# Side-chain swaps in a nanobody modelled against DsrE

A phenylalanine on a helix, with leucines and a methionine nearby and several charged side chains around them, marked the binding site on the archaeal sulfur reduction protein DsrE. None of the nanobodies described here was made or assayed, so all structures and binding effects are predictions.

Target sequence: MKGKEEYIAVVAKDVESQFEALRVALGAVLEEHKSDLYILNHELDFDYMKKICDDCPEEFEDNLEFLTDMRGHLYSNVKENEKYNFTTLSMDEIMKKLKEYNVVIPY

Starting nanobody: QVQLQESGGGLVQPGGSLRLSCAASGDIDSILLIGWYRQSPGKQRELVATIDSADSTKHVYSVKGRFTISRENAKNAWYLQMNSLKPEDTGVYYCHALDSGYRHSWGQGTQVTVSS

Structure prediction before any mutation:
Amino acid sequence: MKGKEEYIAVVAKDVESQFEALRVALGAVLEEHKSDLYILNHELDFDYMKKICDDCPEEFEDNLEFLTDMRGHLYSNVKENEKYNFTTLSMDEIMKKLKEYNVVIPY
Amino acid sequence: QVQLQESGGGLVQPGGSLRLSCAASGDIDSILLIGWYRQSPGKQRELVATIDSADSTKHVYSVKGRFTISRENAKNAWYLQMNSLKPEDTGVYYCHALDSGYRHSWGQGTQVTVSS
């Protein structure tokens, strides 16, 4: 168990969950796991999150880039998220991919 | 917040060595990870190496065995030892810090030029 790399998927299903999902994905890569982030059924909205979350990191885009620097992957079923380097997959494709992870953390 | 300043860049011949330094000030105890990035002309900035607070290091494949990231014992400076330099290593090198609030800090960059 200790020292074993896990494959982790973190899933955000609405805009209010996107900070927590990203934070958990980053924590996993800092613990030397592989962590992918899934954004389902919504377009990312960093400006909205900056307005409603006083304690959230203001650097959401920088944290997305850092996740990929640490070899995480970004997936979404919403094409508009491609502007943040997400790979667009159908919901069917996502459900199949989610079965490949050791741990799936929904938000 | 953390402030970072790089030094040690310069012009070097292929096969040569340079040691980059990154000095940190401010809330140094909050640092979770220090990284070195580089940006070559016409390319995006890319991660080169990281070191965490437990001194666990990682290096990207293209520099593994040639570059070594390390930390000063006093915890306020980090180094990138670059050996066997190649022209493709030319670029601006940036020190990066990720803190416990998941905030990112960057230095101003230091130029490394590998040219005959």

Residues are numbered sequentially along each chain, not by an antibody scheme. At the start, the nanobody's Leu33 (CDR1) and His96, Leu98 and His104 (CDR3) gathered around target Phe66, while framework Tyr37 and Leu47 met target Asp69. Each step altered the parent sequence, meaning the best nanobody so far, and was compared with it.

Step 1. L98I, in CDR3, scored above the parent sequence and was kept. Like leucine, isoleucine lay against target Leu30 and Phe66. Its different branching may have fitted this hydrophobic patch better, but the contacts alone did not explain the gain.

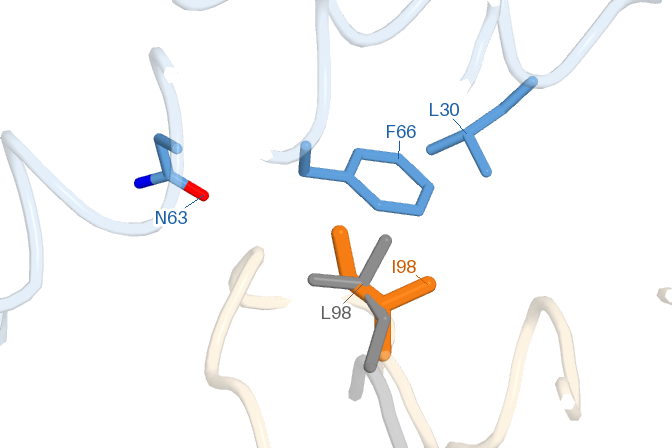
L98I with the old side chain in gray, the new in orange, and target Leu30, Asn63 and Phe66 in blue. Only one of the repeated predictions is pictured each time, with dashes for its possible hydrogen bonds; a bond that most other predictions lack is treated as absent in the text.

Step 2. With L33P, in CDR1, the modelled interaction became much weaker. Leucine had spanned target Leu30, Phe66 and Met70, whereas proline reached only Leu30. The compact ring probably left hydrophobic surface uncovered.

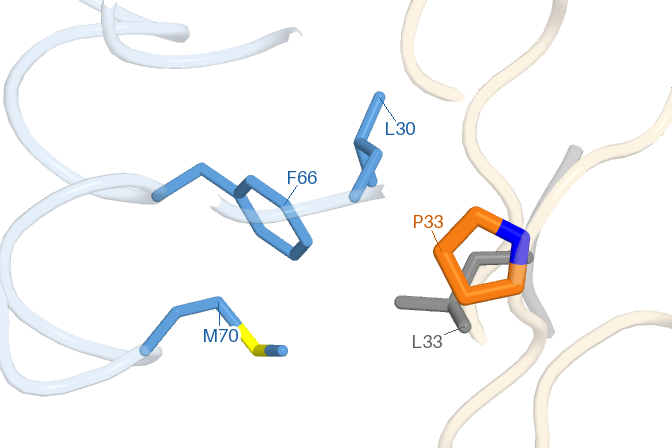
L33P beside target Leu30, Phe66 and Met70.

Step 3. D52G in CDR2 and R103P in CDR3 together underperformed heavily in silico. Asp52 had sat near the like charge of target Glu32, and Arg103 had formed a salt bridge with target Asp55. The variant could not be placed reliably, and neither swap could be blamed alone.

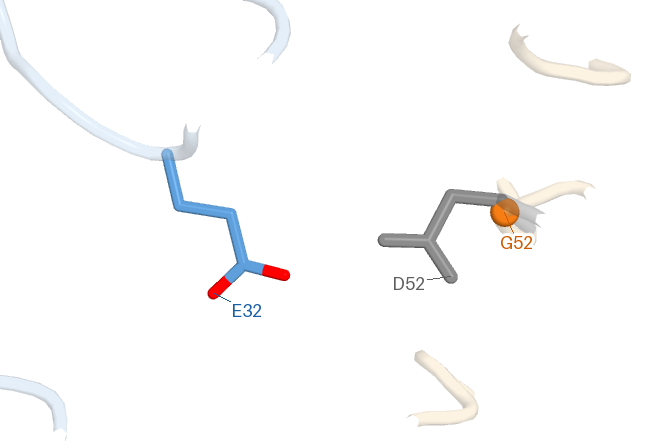
D52G near target Glu32, with the variant laid onto the parent's pose.

Step 4. The predicted effect of G101D, in CDR3, was strongly negative. Glycine had only grazed target Arg23. Aspartate gained a backbone hydrogen bond to it, but the nanobody's Ile98 lost contact with target Leu30, suggesting an unfavorable shift of the loop.

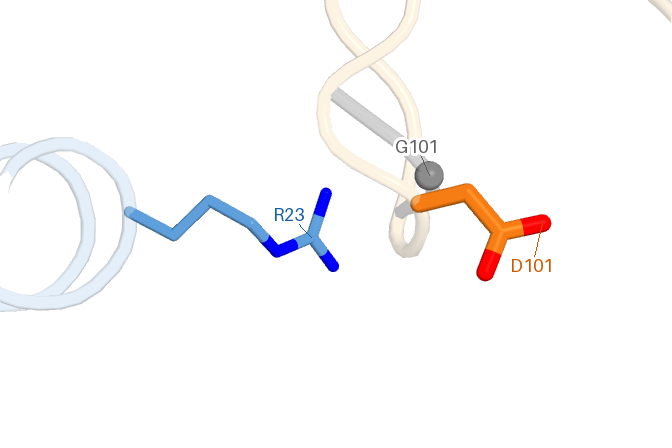
G101D beside target Arg23.

Step 5. Y102M, in CDR3, scored far below the parent sequence. Methionine kept the tyrosine's contacts with target Leu26 and Leu30, but lost the packing against target Arg23 and the hydrogen bond to the backbone of target Gly27. A flexible chain seemed a poor substitute for a flat ring.

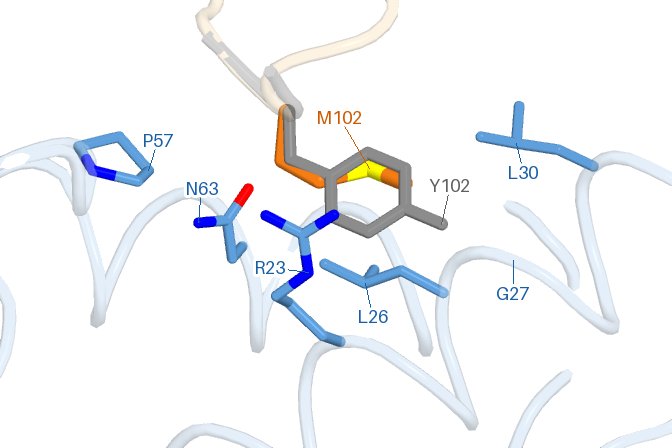
Y102M among target Arg23, Leu26, Gly27 and Leu30.

Step 6. R103L left the modelled interaction essentially unchanged and was not adopted. The salt bridge to target Asp55 gave way to nonpolar contact with target Pro57, apparently an even trade.

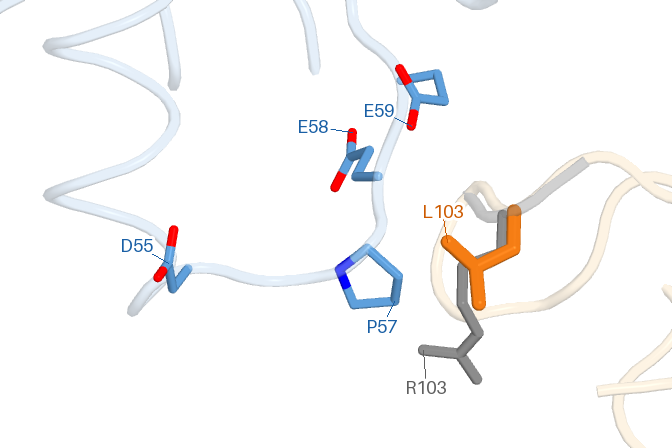
R103L near target Asp55 and Pro57.

Step 7. R103S had a large negative predicted effect. Serine gave up the bridge to target Asp55 and merely brushed target Glu59, while the nanobody's Ile98 came away from target Leu30. Unlike leucine, it seemed too small to offer a replacement contact.

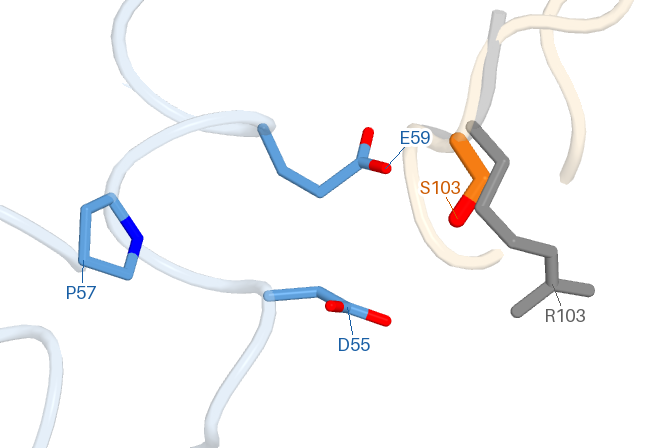
R103S with target Asp55, Pro57 and Glu59.

Step 8. D52R fell far below the parent sequence in silico. Reversing the charge beside target Glu32 might have been expected to help, yet no dependable binding pose emerged. Charge alone evidently did not govern this position.

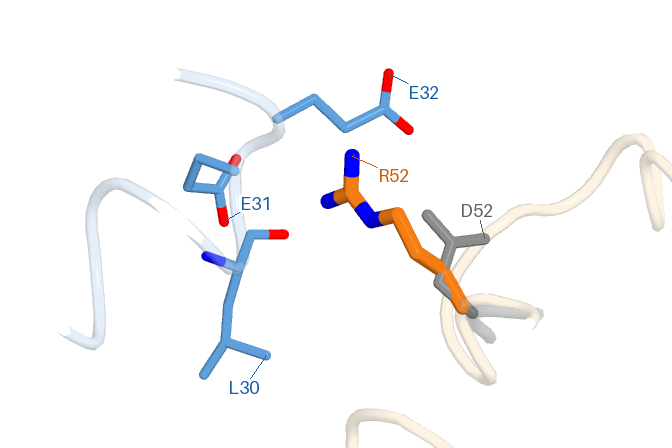
D52R laid onto the parent's pose, near target Leu30, Glu31 and Glu32.

Step 9. H104Y, in CDR3, greatly weakened the modelled interaction. Histidine had hydrogen-bonded to target Asn63 while resting against target Asp62 and Phe66. With tyrosine the nanobody's placement became uncertain, perhaps because the larger ring did not fit.

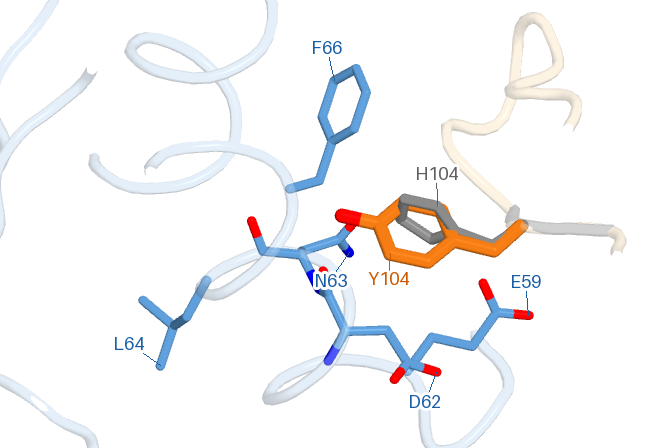
H104Y laid onto the parent's pose, near target Asp62, Asn63 and Phe66.

Step 10. The pair L33R and G101A underperformed by a wide margin in silico. Arg33 formed a salt bridge with target Glu32 and still met target Met70, but abandoned target Leu30 and Phe66. Ala101, like glycine, made only glancing contact. Lost hydrophobic packing was a plausible cause, although the swaps were not separated.

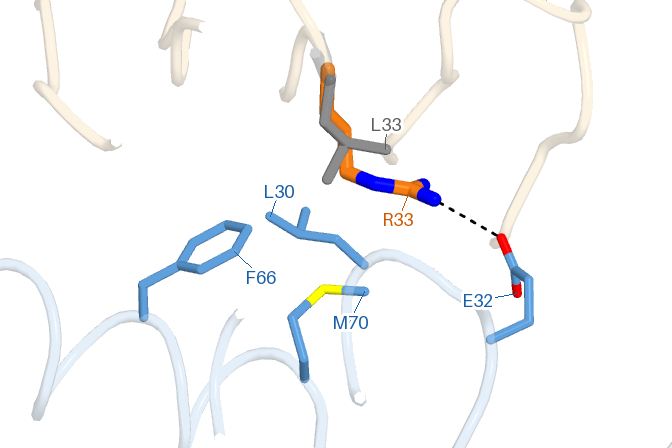
L33R among target Leu30, Glu32, Phe66 and Met70.

Step 11. For L32K, in CDR1, the predicted effect was negative. Lysine leaned on target Leu30, which leucine had scarcely reached, and the nanobody's Tyr102 gained packing against target Gly27. These additions did not explain the decline, though a charge beside a hydrophobic patch may have been costly.

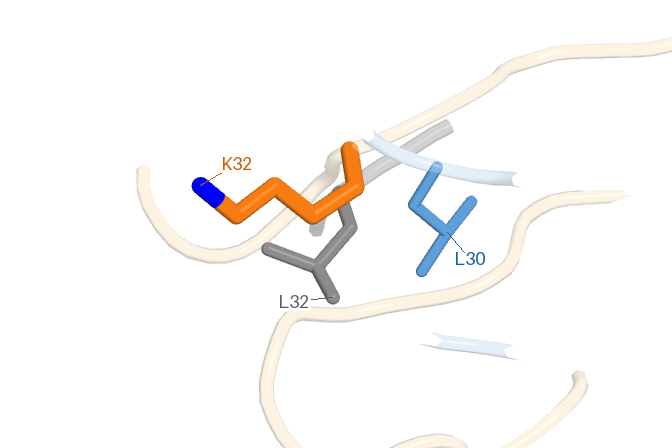
L32K beside target Leu30.

Step 12. K58D in CDR2, combined with I98F, outperformed the parent sequence in silico, and both were carried forward. Lys58 had only skimmed target Glu32, whereas Asp58 formed a salt bridge with target Arg71. Phe98 kept the contacts with target Leu30 and Phe66, although the nanobody's Leu33 and Tyr102 left Leu30. The new charge pair, the larger hydrophobic side chain or both could have been responsible.

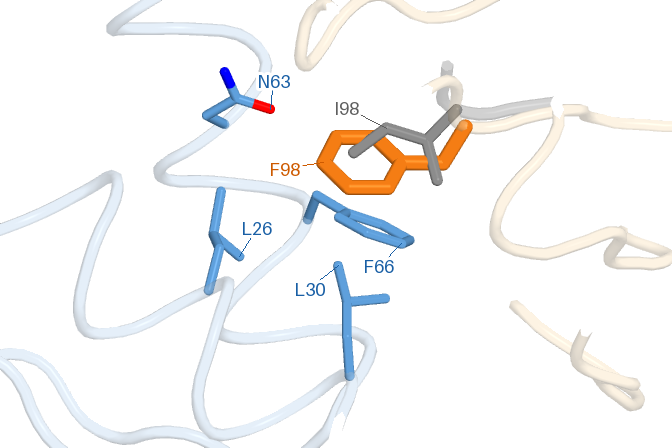
I98F among target Leu26, Leu30, Asn63 and Phe66.

Step 13. L32F together with S56H, in CDR2, made the modelled interaction much weaker. Phe32 settled against target Leu30, and His56 preserved serine's hydrogen bond to target Glu32 while also packing against it. The contacts gave no clear reason for the loss.

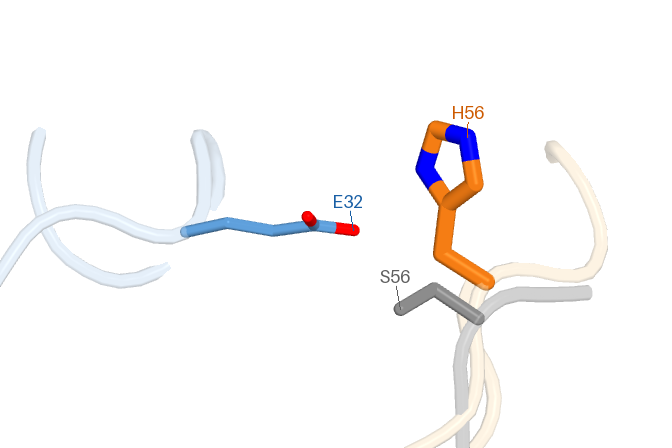
S56H beside target Glu32.

Step 14. The CDR2 swaps D52Y and S53R strengthened the modelled interaction and entered the parent sequence. Tyr52 removed the like charge near target Glu32 and lay against that residue and target Met70, while the nanobody's Leu32 and Leu33 gained packing against target Leu30. Neither serine nor arginine at 53 held a steady contact, so tyrosine was the likelier contributor, though it was never tried alone.

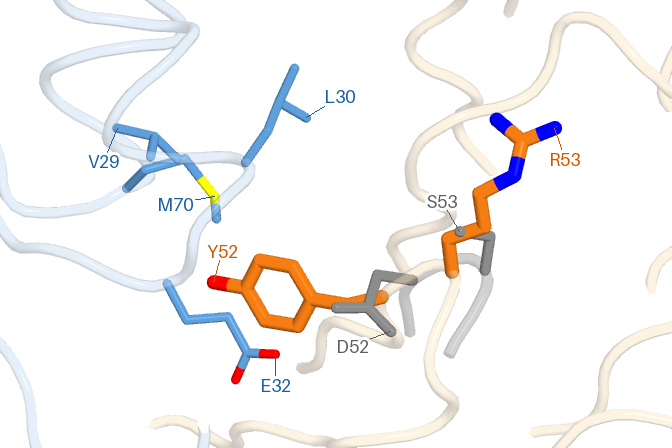
D52Y and S53R with target Val29, Leu30, Glu32 and Met70.

Step 15. H104L scored far below the parent sequence. Leucine touched target Asp62 and Phe66 but could not supply histidine's hydrogen bond to target Asn63. Elsewhere, the nanobody's Leu47 left target Asp69, and Tyr102 lost its bond to the backbone of target Arg23. A new salt bridge from Arg53 to target Glu31 and contact between Tyr102 and target Pro57 apparently did not compensate.

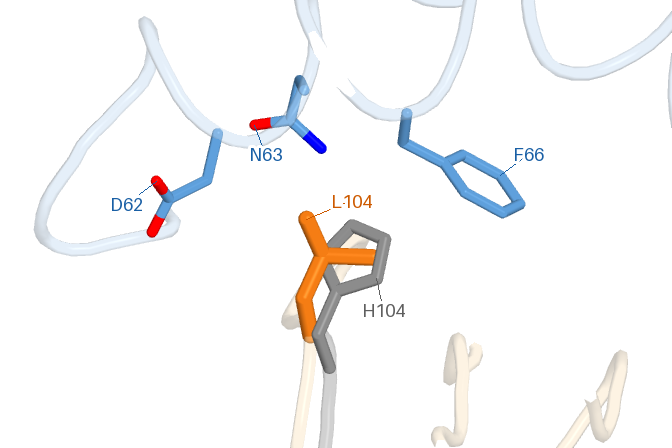
H104L beside target Asp62, Asn63 and Phe66.

Step 16. Y52G with F98L had a negative predicted effect. Glycine lost the tyrosine's contacts with target Glu32 and Met70. Leu98 held target Leu30 and Phe66 but not Leu26, which Phe98 had by then reached. Losing the rings seemed to outweigh new packing of Tyr102 against target Leu30 and of His104 against target Asp62.

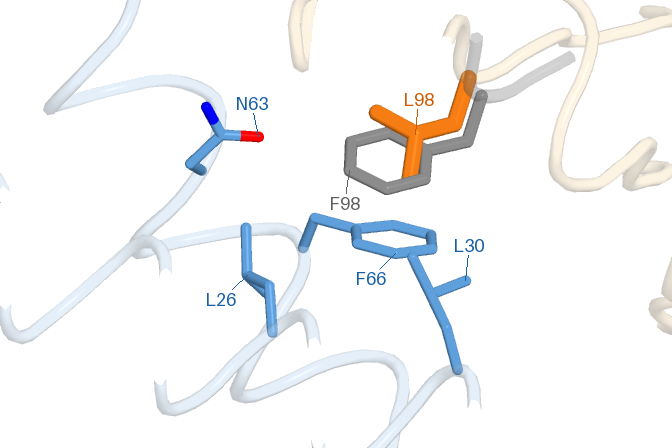
F98L among target Leu26, Leu30, Asn63 and Phe66.

Step 17. Y102F scored about level with the parent sequence, which was retained. Phenylalanine lost the hydrogen bond to the backbone of target Arg23, but kept the packing against target Arg23 and Leu26 and the backbone hydrogen bond to target Asn63. The ring therefore appeared to matter more than the hydroxyl.

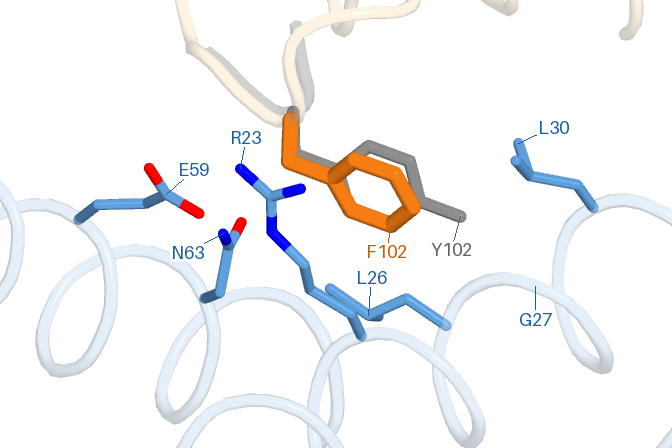
Y102F with target Arg23, Leu26 and Asn63.

Step 18. A54R in CDR2 and G101N were jointly neutral in silico, and neither was kept. Arg54 reached target Glu31 for a salt bridge where alanine had made no lasting contact, while Asn101, like glycine, only grazed target Arg23 and Glu59. Either the bridge added little or the swaps offset each other.

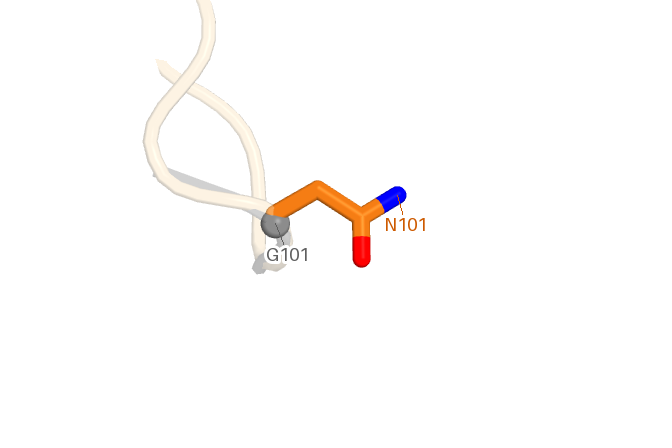
G101N, with no target residue close enough to be drawn.

Step 19. With Y102D, the modelled interaction weakened sharply. Tyrosine had covered target Arg23 and Leu26, but the aspartate variant had no trustworthy pose. A short, charged side chain probably could not replace the ring, even with an arginine nearby.

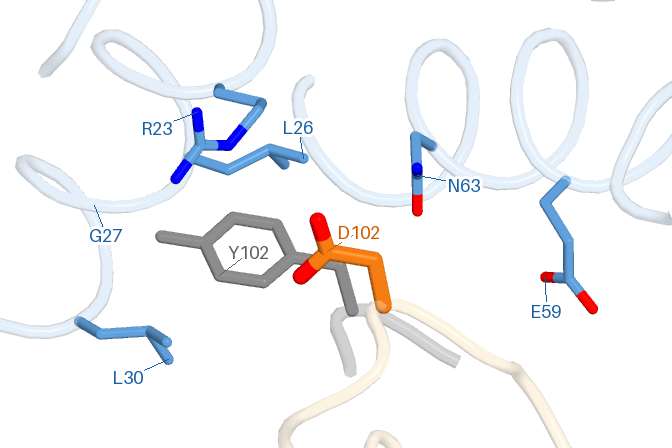
Y102D laid onto the parent's pose, near target Arg23, Leu26 and Asn63.

The best design came from step 14 and differed from the start by D52Y, S53R, K58D and L98F. It scored far above the starting nanobody, and its interface was predicted with confidence.

Final nanobody: QVQLQESGGGLVQPGGSLRLSCAASGDIDSILLIGWYRQSPGKQRELVATIYRADSTDHVYSVKGRFTISRENAKNAWYLQMNSLKPEDTGVYYCHAFDSGYRHSWGQGTQVTVSS

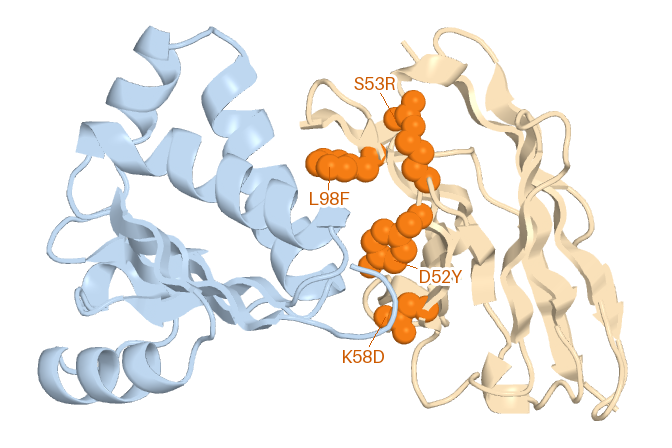
The final complex, with the target pale blue, the nanobody pale orange and side chains that differ from the start as orange spheres.

Overall, the predictions favored hydrophobic cover for target Leu26, Leu30, Phe66 and Met70. The nanobody supplied it through leucines at 32 and 33, His96, and aromatic rings at 52, 98 and 102, with tyrosine or phenylalanine serving about equally at 102. Around this core, the favored design paired His104 with target Asn63, Ser56 with target Glu32 and Asp58 with target Arg71, and set Tyr37 and Leu47 against target Asp69. Support for Tyr52, Asp58 and Phe98 came only from paired swaps, and nanobody positions 37, 47 and 96 were never varied.

The predictions disfavored proline at nanobody position 33, lysine at 32, arginine at 52, aspartate at 101, methionine or aspartate at 102, and tyrosine or leucine at 104. Position 103 accepted arginine or leucine but not serine. New salt bridges were no guarantee of a predicted gain, particularly when hydrophobic packing or the histidine's hydrogen bond was lost along the way.